# Designing a minibinder against a Terrabacteria antitoxin

Target antitoxin: MPSTVIGVTEAREKLAHILNQVAYGDQRYVVERRGNPLAVIVPAVEYDALLKMLSNAGVSDKIHGISVQIRFDGERYFVSDDQFDLYGEGRTLEAARQDYWLAVQDYLSDLKADADRLAPYLADRLIRLRAILSEDET

Starting 65-residue minibinder: NAAVRRAVARLRMVVHFRGQRLRRYRELARVSGGMSPSRRRRFRAARRAFREALRELRRALRQLR

Modelled complex:
């Protein structure tokens, strides 16, 4: 279904009509101010469905060569991987990506600091993590 | 009740991930015999965040009773 673009002043004046169209009229609205999209109005049942999809499966991505899943629960984004069991979180996608990257860097630094005394599975993680990050540089 | 159940599911996910971060710090502390001041600060922050999420989850679970 195509979205209807509407200005902030008109959205305020027609809010009841817009809500009826969204709830019963199979409509979606993009609210703009001077050409800048500010918000989207969608049916509540559709939003709940999207949240379930994003909170469960999420979206695949890569961060510096590490395969991750990005999930959103309606309030926070989560970026996680299955290889090193690291994660990041934030209120925006960029904040969650940055938090994830800081977690990777902290983990790498911690593993390097104890490299001569790591248990075998941690030594393997250090080797694998360095290989992935080294390959991504090229 | 449906809204509360959704909040519980959300909070279980938060508790899971914050718990993973906390377990990582505990594991590293075991192998190093201690923590630097910087790592200790990060550990304490991770512990606070985990405890906060756990408190929120407990409150949400009580609302289901």
């Amino acid at each position: 279904m195509p979205s209807t673009v509407i200005g902030v002043t008109e959205a305020r004046e027609k809010l009841a009509h817009i809500l009826n169209q969204v709830a019963y009229g199979d409509q979606r609205y993009v609210v703009e101010r001077r050409g800048n999209p500010l918000a989207v109005i969608v049916p509540a049942v559709e939003y709940d469905a999207l949240l379930k999809m994003l909170s469960n499966a999420g979206v695949s991505d890569k961060i510096h060569g590490i395969s991750v899943q990005i999930r959103f629960d309606g309030e926070r984004y989560f970026v996680s991987d299955d290889q090193f069991d690291l994660y990041g979180e934030g209120r925006t996608l960029e904040a969650a990506r940055q938090d994830y990257w800081l977690a990777v860097q902290d983990y790498l630094s911690d593993l390097k600091a104890d490299a001569d005394r790591l248990a075998p599975y941690l030594a393997d993680r250090l080797i694998r993590l360095r290989a992935i990050l080294s390959e991504d540089e090229t | 009740n449906a809204a509360v159940r959704r909040a519980v599911a959300r909070l279980r996910m938060v508790v899971h991930f914050r718990g993973q971060r906390l377990r990582r710090y505990r594991e590293l502390a075991r192998v190093s015999g201690g923590m630097s001041p910087s790592r200790r600060r990060r550990f304490r922050a991770a512990r606070r965040a985990f405890r906060e999420a756990l408190r929120e989850l407990r409150r949400a679970l009580r609302q289901l009773r």

The site spans strands, loops and helices of the target. In the starting design, the binder's first helix crosses target Phe78 and Tyr87 and continues toward Tyr107 and Tyr121. Its second helix presents arginines to target Asp106, Asp110 and Asp114.

All structures and binding effects here are computed predictions, not measurements. Each candidate is made from, and compared with, the working design, meaning the best one so far.

## 1. Binder positions 10 and 24

This candidate changes arginine 10 to histidine and arginine 24 to tyrosine. Arg10 rests against target Asp73 and forms a salt bridge with Glu75, while Arg24 lies against target Leu86 and Tyr107.

Effect on affinity: none expected, so the starting design stays. His10 hydrogen-bonds to target Asp73 and touches Glu75 and Arg76, while Tyr24 finds no lasting partner. Either both edits matter little or their effects cancel.

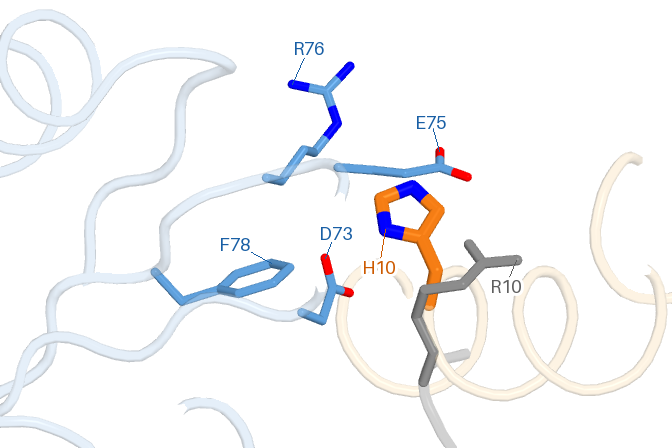
Arginine 10 to histidine near target Asp73, Glu75 and Arg76, with the old side chain gray, the new one orange and target residues blue. Only one of the repeated predictions is pictured each time, with dashes for its possible hydrogen bonds; the text counts only contacts that most of the models share.

## 2. Binder position 17

The edit is phenylalanine 17 to tyrosine. Phe17 sits on the target's strands, against Ser80 and Tyr87.

In silico, affinity is on par with the working design, and the edit is not kept. Tyr17 retains those contacts, reaches target Phe78 and hydrogen-bonds to Arg71. The shared aromatic ring probably does most of the work, with the hydroxyl adding little here.

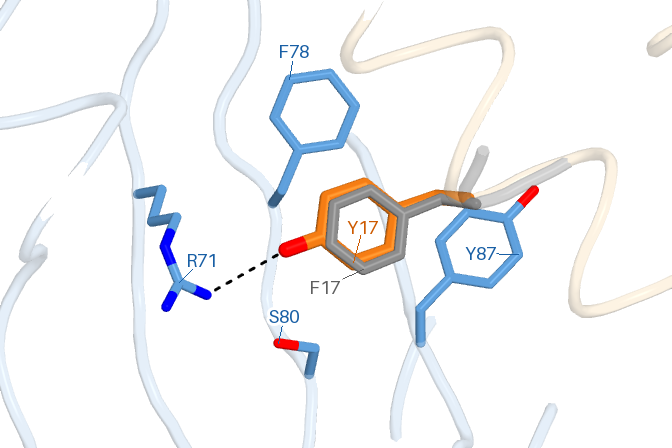
Phenylalanine 17 to tyrosine, with target Arg71, Phe78, Ser80 and Tyr87.

## 3. Binder positions 17 and 21

The edits are phenylalanine 17 to glutamine and arginine 21 to glutamate. Both original residues lean on target Tyr87. Arg21 also hydrogen-bonds to its backbone and pairs with target Asp99.

Predicted binding deteriorates sharply, and both edits are dropped. The complex cannot be modelled reliably, so the new contacts are unknown. Losing the ring and placing a negative charge near target Asp99 are both plausible causes.

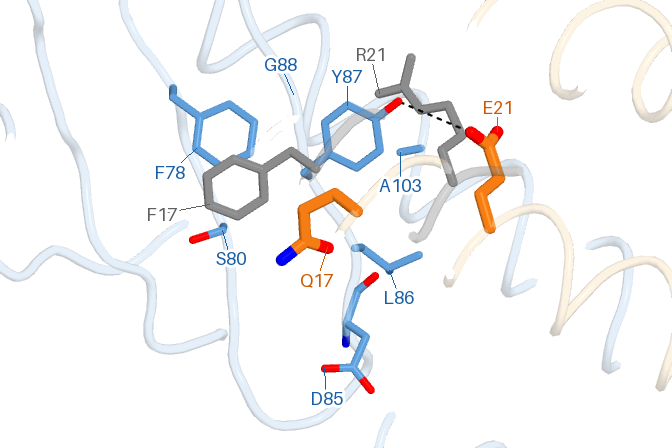
Phenylalanine 17 to glutamine and arginine 21 to glutamate, near target Phe78, Ser80 and Tyr87.

## 4. Binder positions 13 and 18

Here the edits are methionine 13 to glutamine and arginine 18 to aspartate. Met13 touches target Phe78. Arg18 forms a salt bridge with target Glu89 but also lies near the like-charged Arg76.

Expected effect on affinity: detrimental, so neither is kept. No dependable binding geometry emerges. Glutamine may be too polar for target Phe78, or aspartate may repel Glu89, and this candidate cannot separate the two.

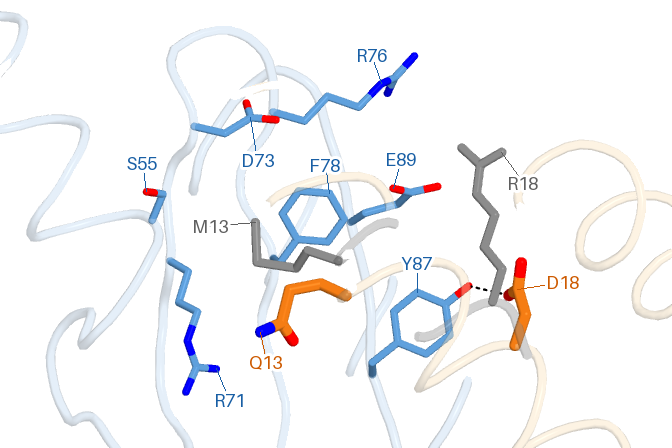
Methionine 13 to glutamine and arginine 18 to aspartate, near target Arg76, Phe78 and Glu89.

## 5. Binder position 20

This edit is glutamine 20 to glutamate. Gln20 only grazes target Asp85.

Computed affinity is level with the working design, which stays. Glu20 has no persistent contact. Binder Arg21 loses its hydrogen bond to the target Tyr87 backbone, while binder Ser32 gains one to target Asp114. Position 20 seems too loosely engaged in this design for the charge to matter.

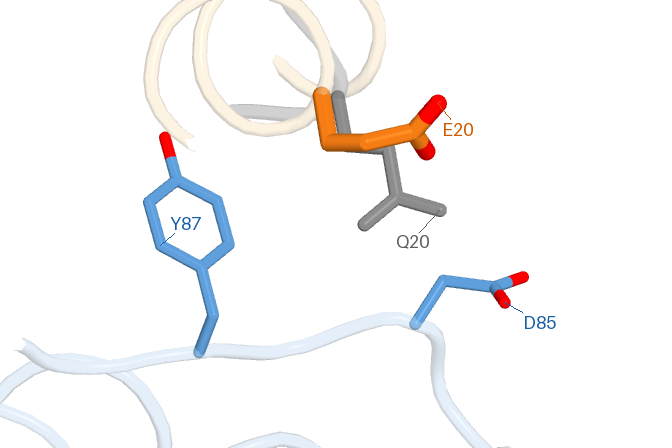
Glutamine 20 to glutamate, with target Asp85 and Tyr87.

## 6. Binder positions 13 and 18

The candidate changes methionine 13 to lysine and arginine 18 to glutamate. The original residues contact target Phe78 and Glu89, respectively.

Modelled binding deteriorates, and the pair is discarded. Again the binder's placement is uncertain. As in candidate 4, a hydrophobic side chain turns polar and a charge is reversed, and either could be responsible.

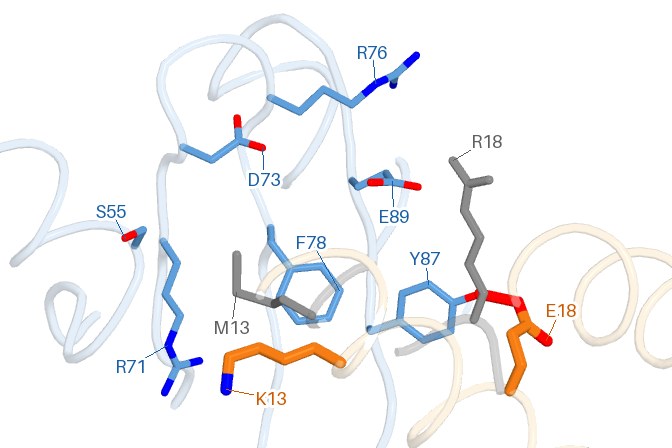
Methionine 13 to lysine and arginine 18 to glutamate, near target Arg76, Phe78 and Glu89.

## 7. Binder position 6

The edit is arginine 6 to methionine. Arg6, early in the first helix, just brushes target Asp48.

No effect on affinity is expected, and the working design stands. Met6 does not settle against the target. The original charge pairing is probably too fleeting to be missed.

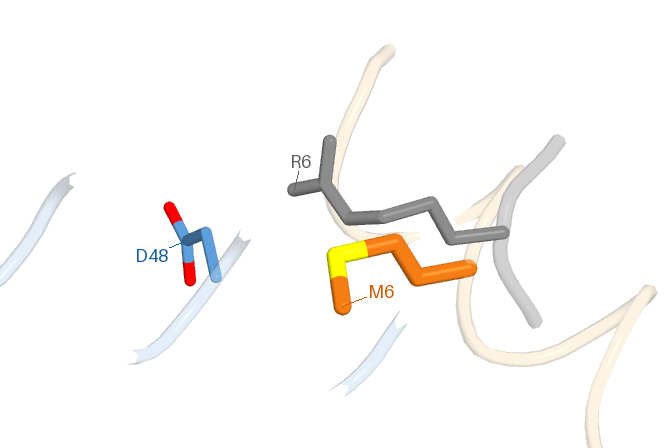
Arginine 6 to methionine, with target Asp48.

## 8. Binder position 10

This candidate changes arginine 10 to lysine. Arg10 meets the target's acidic loop at Asp73 and Glu75.

In silico, affinity matches the working design, so arginine stays. Lys10 still touches target Asp73 and pairs with Glu75, as suits another long, positive side chain. Binder Met13 and Val31 pick up contacts with target Ser55 and Leu122, respectively, without evident benefit.

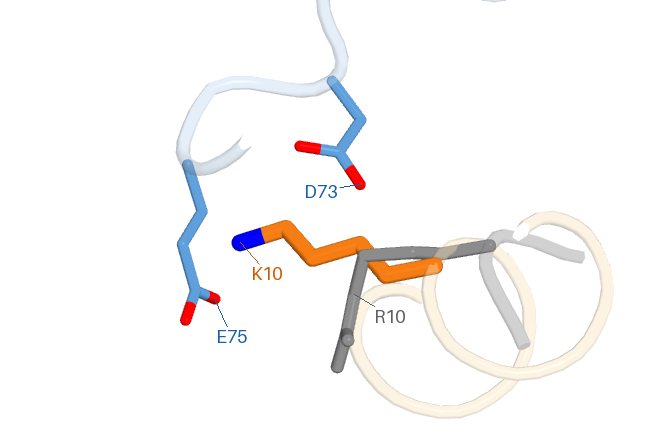
Arginine 10 to lysine, with target Asp73 and Glu75.

## 9. Binder position 24

The edit is arginine 24 to leucine. Arg24 lies against target Leu86 and Tyr107 without forming a salt bridge.

Predicted binding improves greatly, and this becomes the working design. Leu24 rests on target Tyr107. Binder Leu28 now reaches that ring too, binder Gln20 hydrogen-bonds to the target Asp85 backbone, and binder Met13 touches target Ser55.

A compact hydrophobic side chain likely spares the cost of burying a charge and lets its neighbours seat better. The bulkier tyrosine in candidate 1 makes no stable contact here, which suggests that shape matters as well.

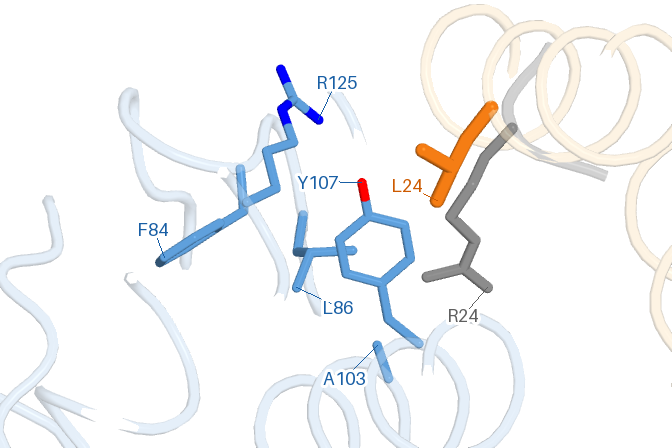
Arginine 24 to leucine, with target Phe84, Leu86, Ala103, Tyr107 and Arg125.

## 10. Binder position 28

This edit is leucine 28 to valine. Leu28, one helical turn beyond Leu24, contacts target Tyr107 and Asp110.

Expected effect on affinity: strongly detrimental, so leucine stays. Val28 touches the same residues, but binder Leu24 loses target Tyr107, and a new hydrogen bond from binder Tyr25 to target Asp106 does not compensate. Valine is shorter and less suited to helices, so it may loosen the hydrophobic cluster.

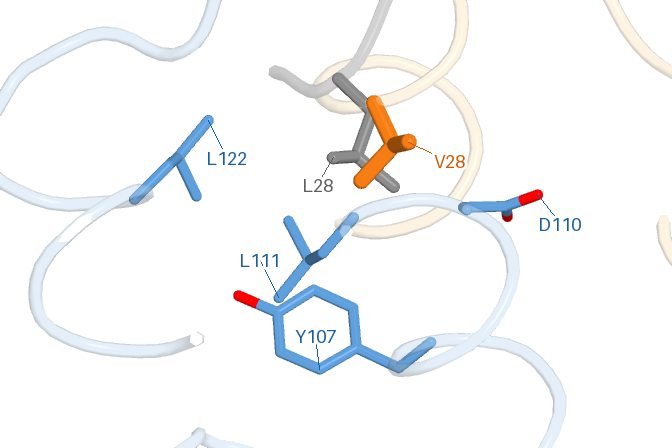
Leucine 28 to valine, with target Tyr107, Asp110, Leu111 and Leu122.

## 11. Binder position 63

The edit is glutamine 63 to glutamate. Gln63 sits at the end of the second helix, clear of the target.

Computed affinity is on par with the working design, and the edit is not adopted. Glu63 also stays clear, so its charge is probably too remote to matter.

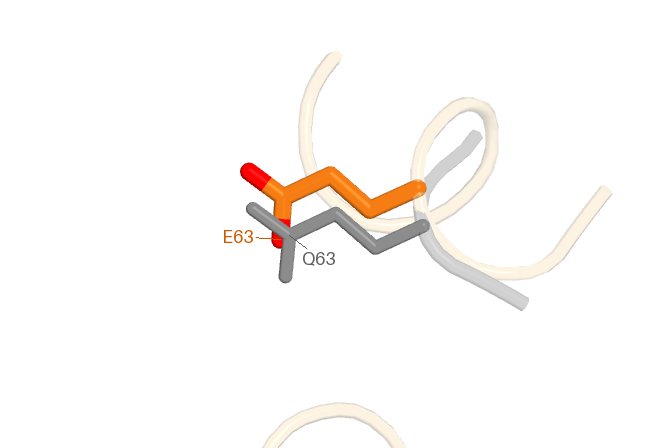
Glutamine 63 to glutamate, with no target residue close enough to be drawn.

## 12. Binder position 17

This candidate changes phenylalanine 17 to valine. In the working design, Phe17 covers target Phe78, Ser80 and Tyr87.

Modelled binding deteriorates steeply, and the edit is dropped. Val17 reaches only target Tyr87, and binder Gln20 loses its hydrogen bond to the target Asp85 backbone. Since tyrosine is tolerated, the position appears to need the breadth of a ring, beyond simple hydrophobicity.

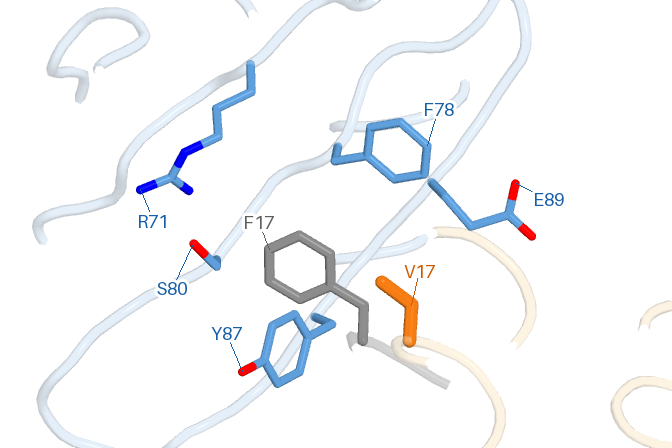
Phenylalanine 17 to valine, with target Arg71, Phe78, Ser80 and Tyr87.

## 13. Binder position 20

The edit is glutamine 20 to histidine. Gln20 now lies against target Asp85 and hydrogen-bonds to its backbone.

Expected effect on affinity: strongly detrimental, so glutamine remains. His20 makes the same contacts, which therefore do not explain the loss. A rigid ring may fit poorly now that this position is engaged; the tolerated glutamate is flexible and belongs to the earlier, looser interface.

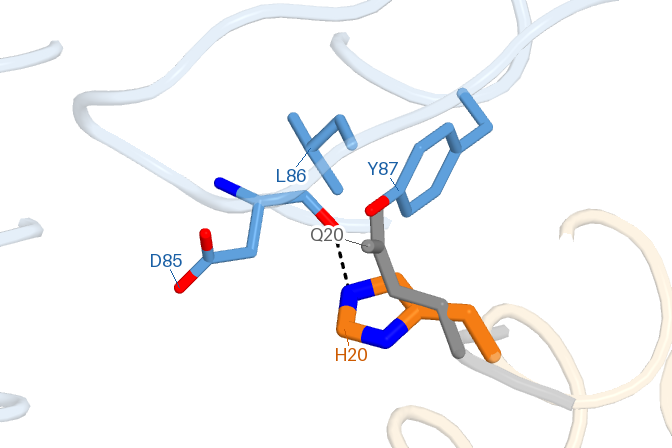
Glutamine 20 to histidine, with target Asp85, Leu86 and Tyr87.

## 14. Binder position 10

This edit is arginine 10 to isoleucine. Arg10 touches target Asp73 and forms a salt bridge with Glu75.

In silico, affinity is about equal to that of the working design, which is retained. The binder shifts, and Ile10 settles against target Ser55, Arg71 and Phe78, while binder Phe17 loses Phe78. New packing seems to offset the lost contacts, making the salt bridge replaceable.

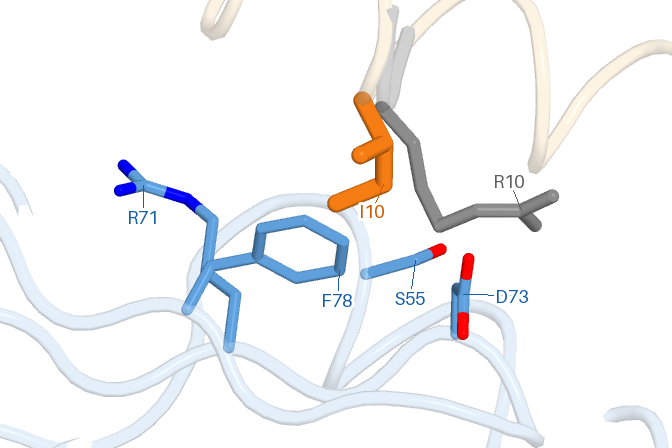
Arginine 10 to isoleucine near target Ser55, Arg71, Asp73 and Phe78, with the old binder laid onto the new pose.

## 15. Binder positions 18 and 42

The edits are arginine 18 to valine and arginine 42 to phenylalanine. Arg18 pairs with target Glu89. Arg42, on the second helix, touches target Asp106 and pairs with Asp110.

Predicted binding deteriorates severely, and neither edit is kept. The model gives no trustworthy arrangement of the complex. Removing a salt bridge from each helix plausibly weakens the hold on this acidic surface, though each edit's share is unknown.

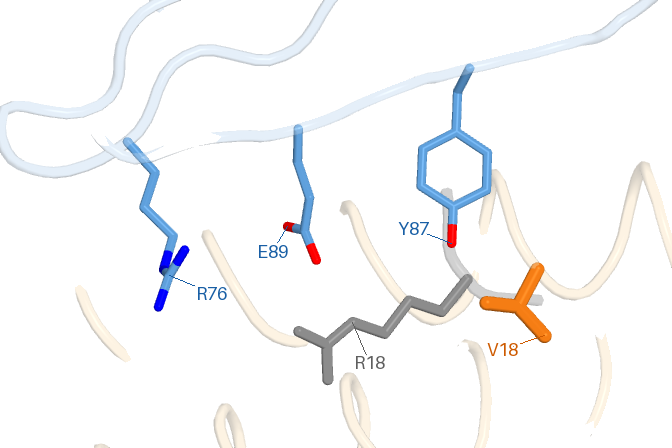
Arginine 18 to valine, with target Arg76, Tyr87 and Glu89.

## 16. Binder position 13

This candidate changes methionine 13 to isoleucine. Met13 lies against target Ser55 and Phe78.

Effect on affinity: none expected, so methionine stays. Ile13 keeps target Phe78 and gives up Ser55. Hydrophobic cover for Phe78 may be enough, which fits the predicted losses with glutamine and lysine, although both came with edits at position 18.

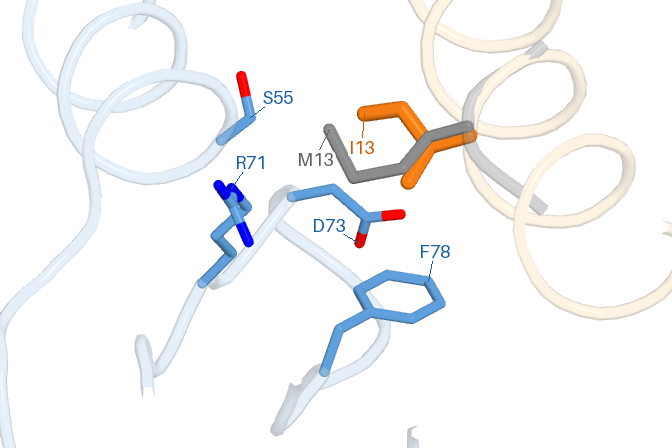
Methionine 13 to isoleucine, with target Ser55, Arg71, Asp73 and Phe78.

## 17. Binder position 42

The edit is arginine 42 to glycine. Arg42 rests on target Asp106 and forms a salt bridge with Asp110.

Computed affinity declines relative to the working design, so arginine is retained. Gly42 contacts nothing steadily and the binder shifts, separating its Arg10 from target Glu75 and its Phe17 from target Phe78. The arginine likely anchors the second helix, and glycine may also make that helix less stable.

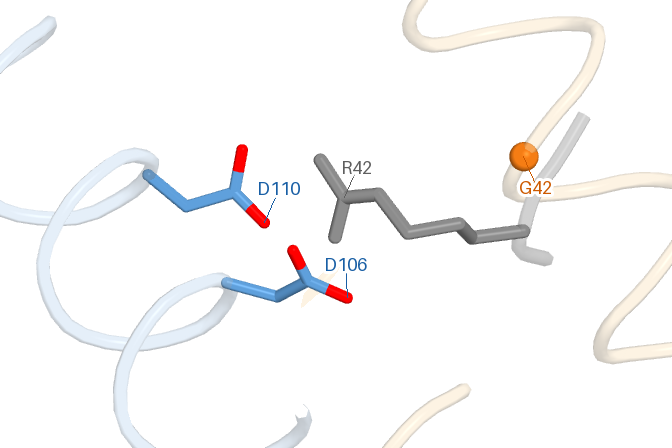
Arginine 42 to glycine, with target Asp106 and Asp110.

## 18. Binder positions 14 and 17

The edits are valine 14 to leucine and phenylalanine 17 to tyrosine. Both original residues touch target Phe78, and Phe17 also covers target Ser80 and Tyr87.

Predicted binding improves, and both edits enter the working design. Leu14 keeps target Phe78 and extends to Arg76. Tyr17 preserves the ring's contacts and hydrogen-bonds to target Arg71, so the pair probably covers the strands more fully. Tyrosine alone is neutral in candidate 2, but that design lacks Leu24, so the gain cannot be assigned to either edit.

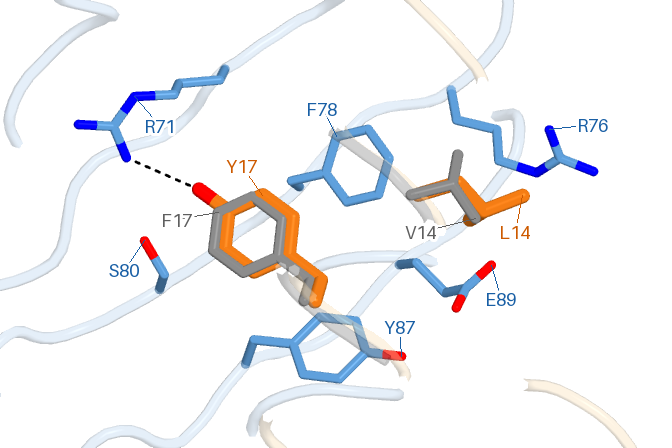
Valine 14 to leucine and phenylalanine 17 to tyrosine, with target Arg71, Arg76, Phe78, Ser80 and Tyr87.

## The final design

Candidate 18 is the best overall, with this sequence: NAAVRRAVARLRMLVHYRGQRLRLYRELARVSGGMSPSRRRRFRAARRAFREALRELRRALRQLR

It carries valine 14 to leucine, phenylalanine 17 to tyrosine and arginine 24 to leucine. Its interface is modelled with confidence, and its predicted binding is far better than the starting design's. Leu24 makes no steady target contact in this model, so its benefit may come largely through its neighbours.

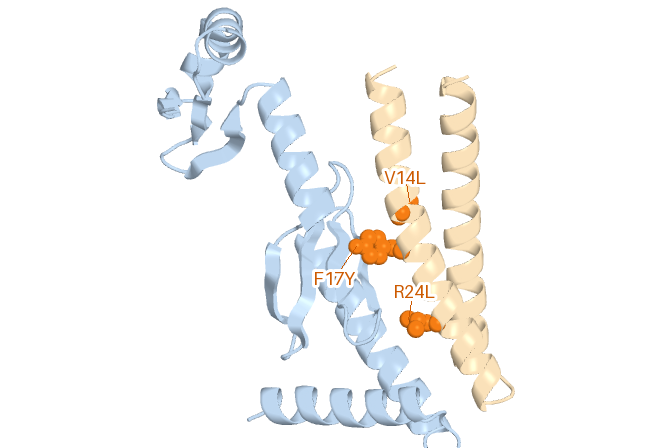
The final complex, with the target pale blue, the binder pale orange and side chains that differ from the start as orange spheres.

## What this target wants

The predictions favor hydrophobic packing in two areas. Over target Phe78 and Tyr87, that means an aromatic ring at binder position 17, supported by methionine or isoleucine at 13, with Leu14 and Tyr17 the best pairing tried. Near target Tyr107, it means leucine at binder positions 24 and 28, with glutamine at 20 reaching the target Asp85 backbone.

They also favor keeping binder arginines opposite target acids: Arg18 with Glu89, Arg21 with Asp99, and Arg39 and Arg42 with Asp110. Only Arg42 is tested alone, and Arg39 is never edited. Binder positions 6, 10 and 63 tolerate the changes tried.

The predictions argue against valine at binder position 17 or 28, histidine at 20 and glycine at 42. Polar residues at 13 or 17 and acidic ones at 18 or 21 also look risky, though that evidence comes only from paired edits.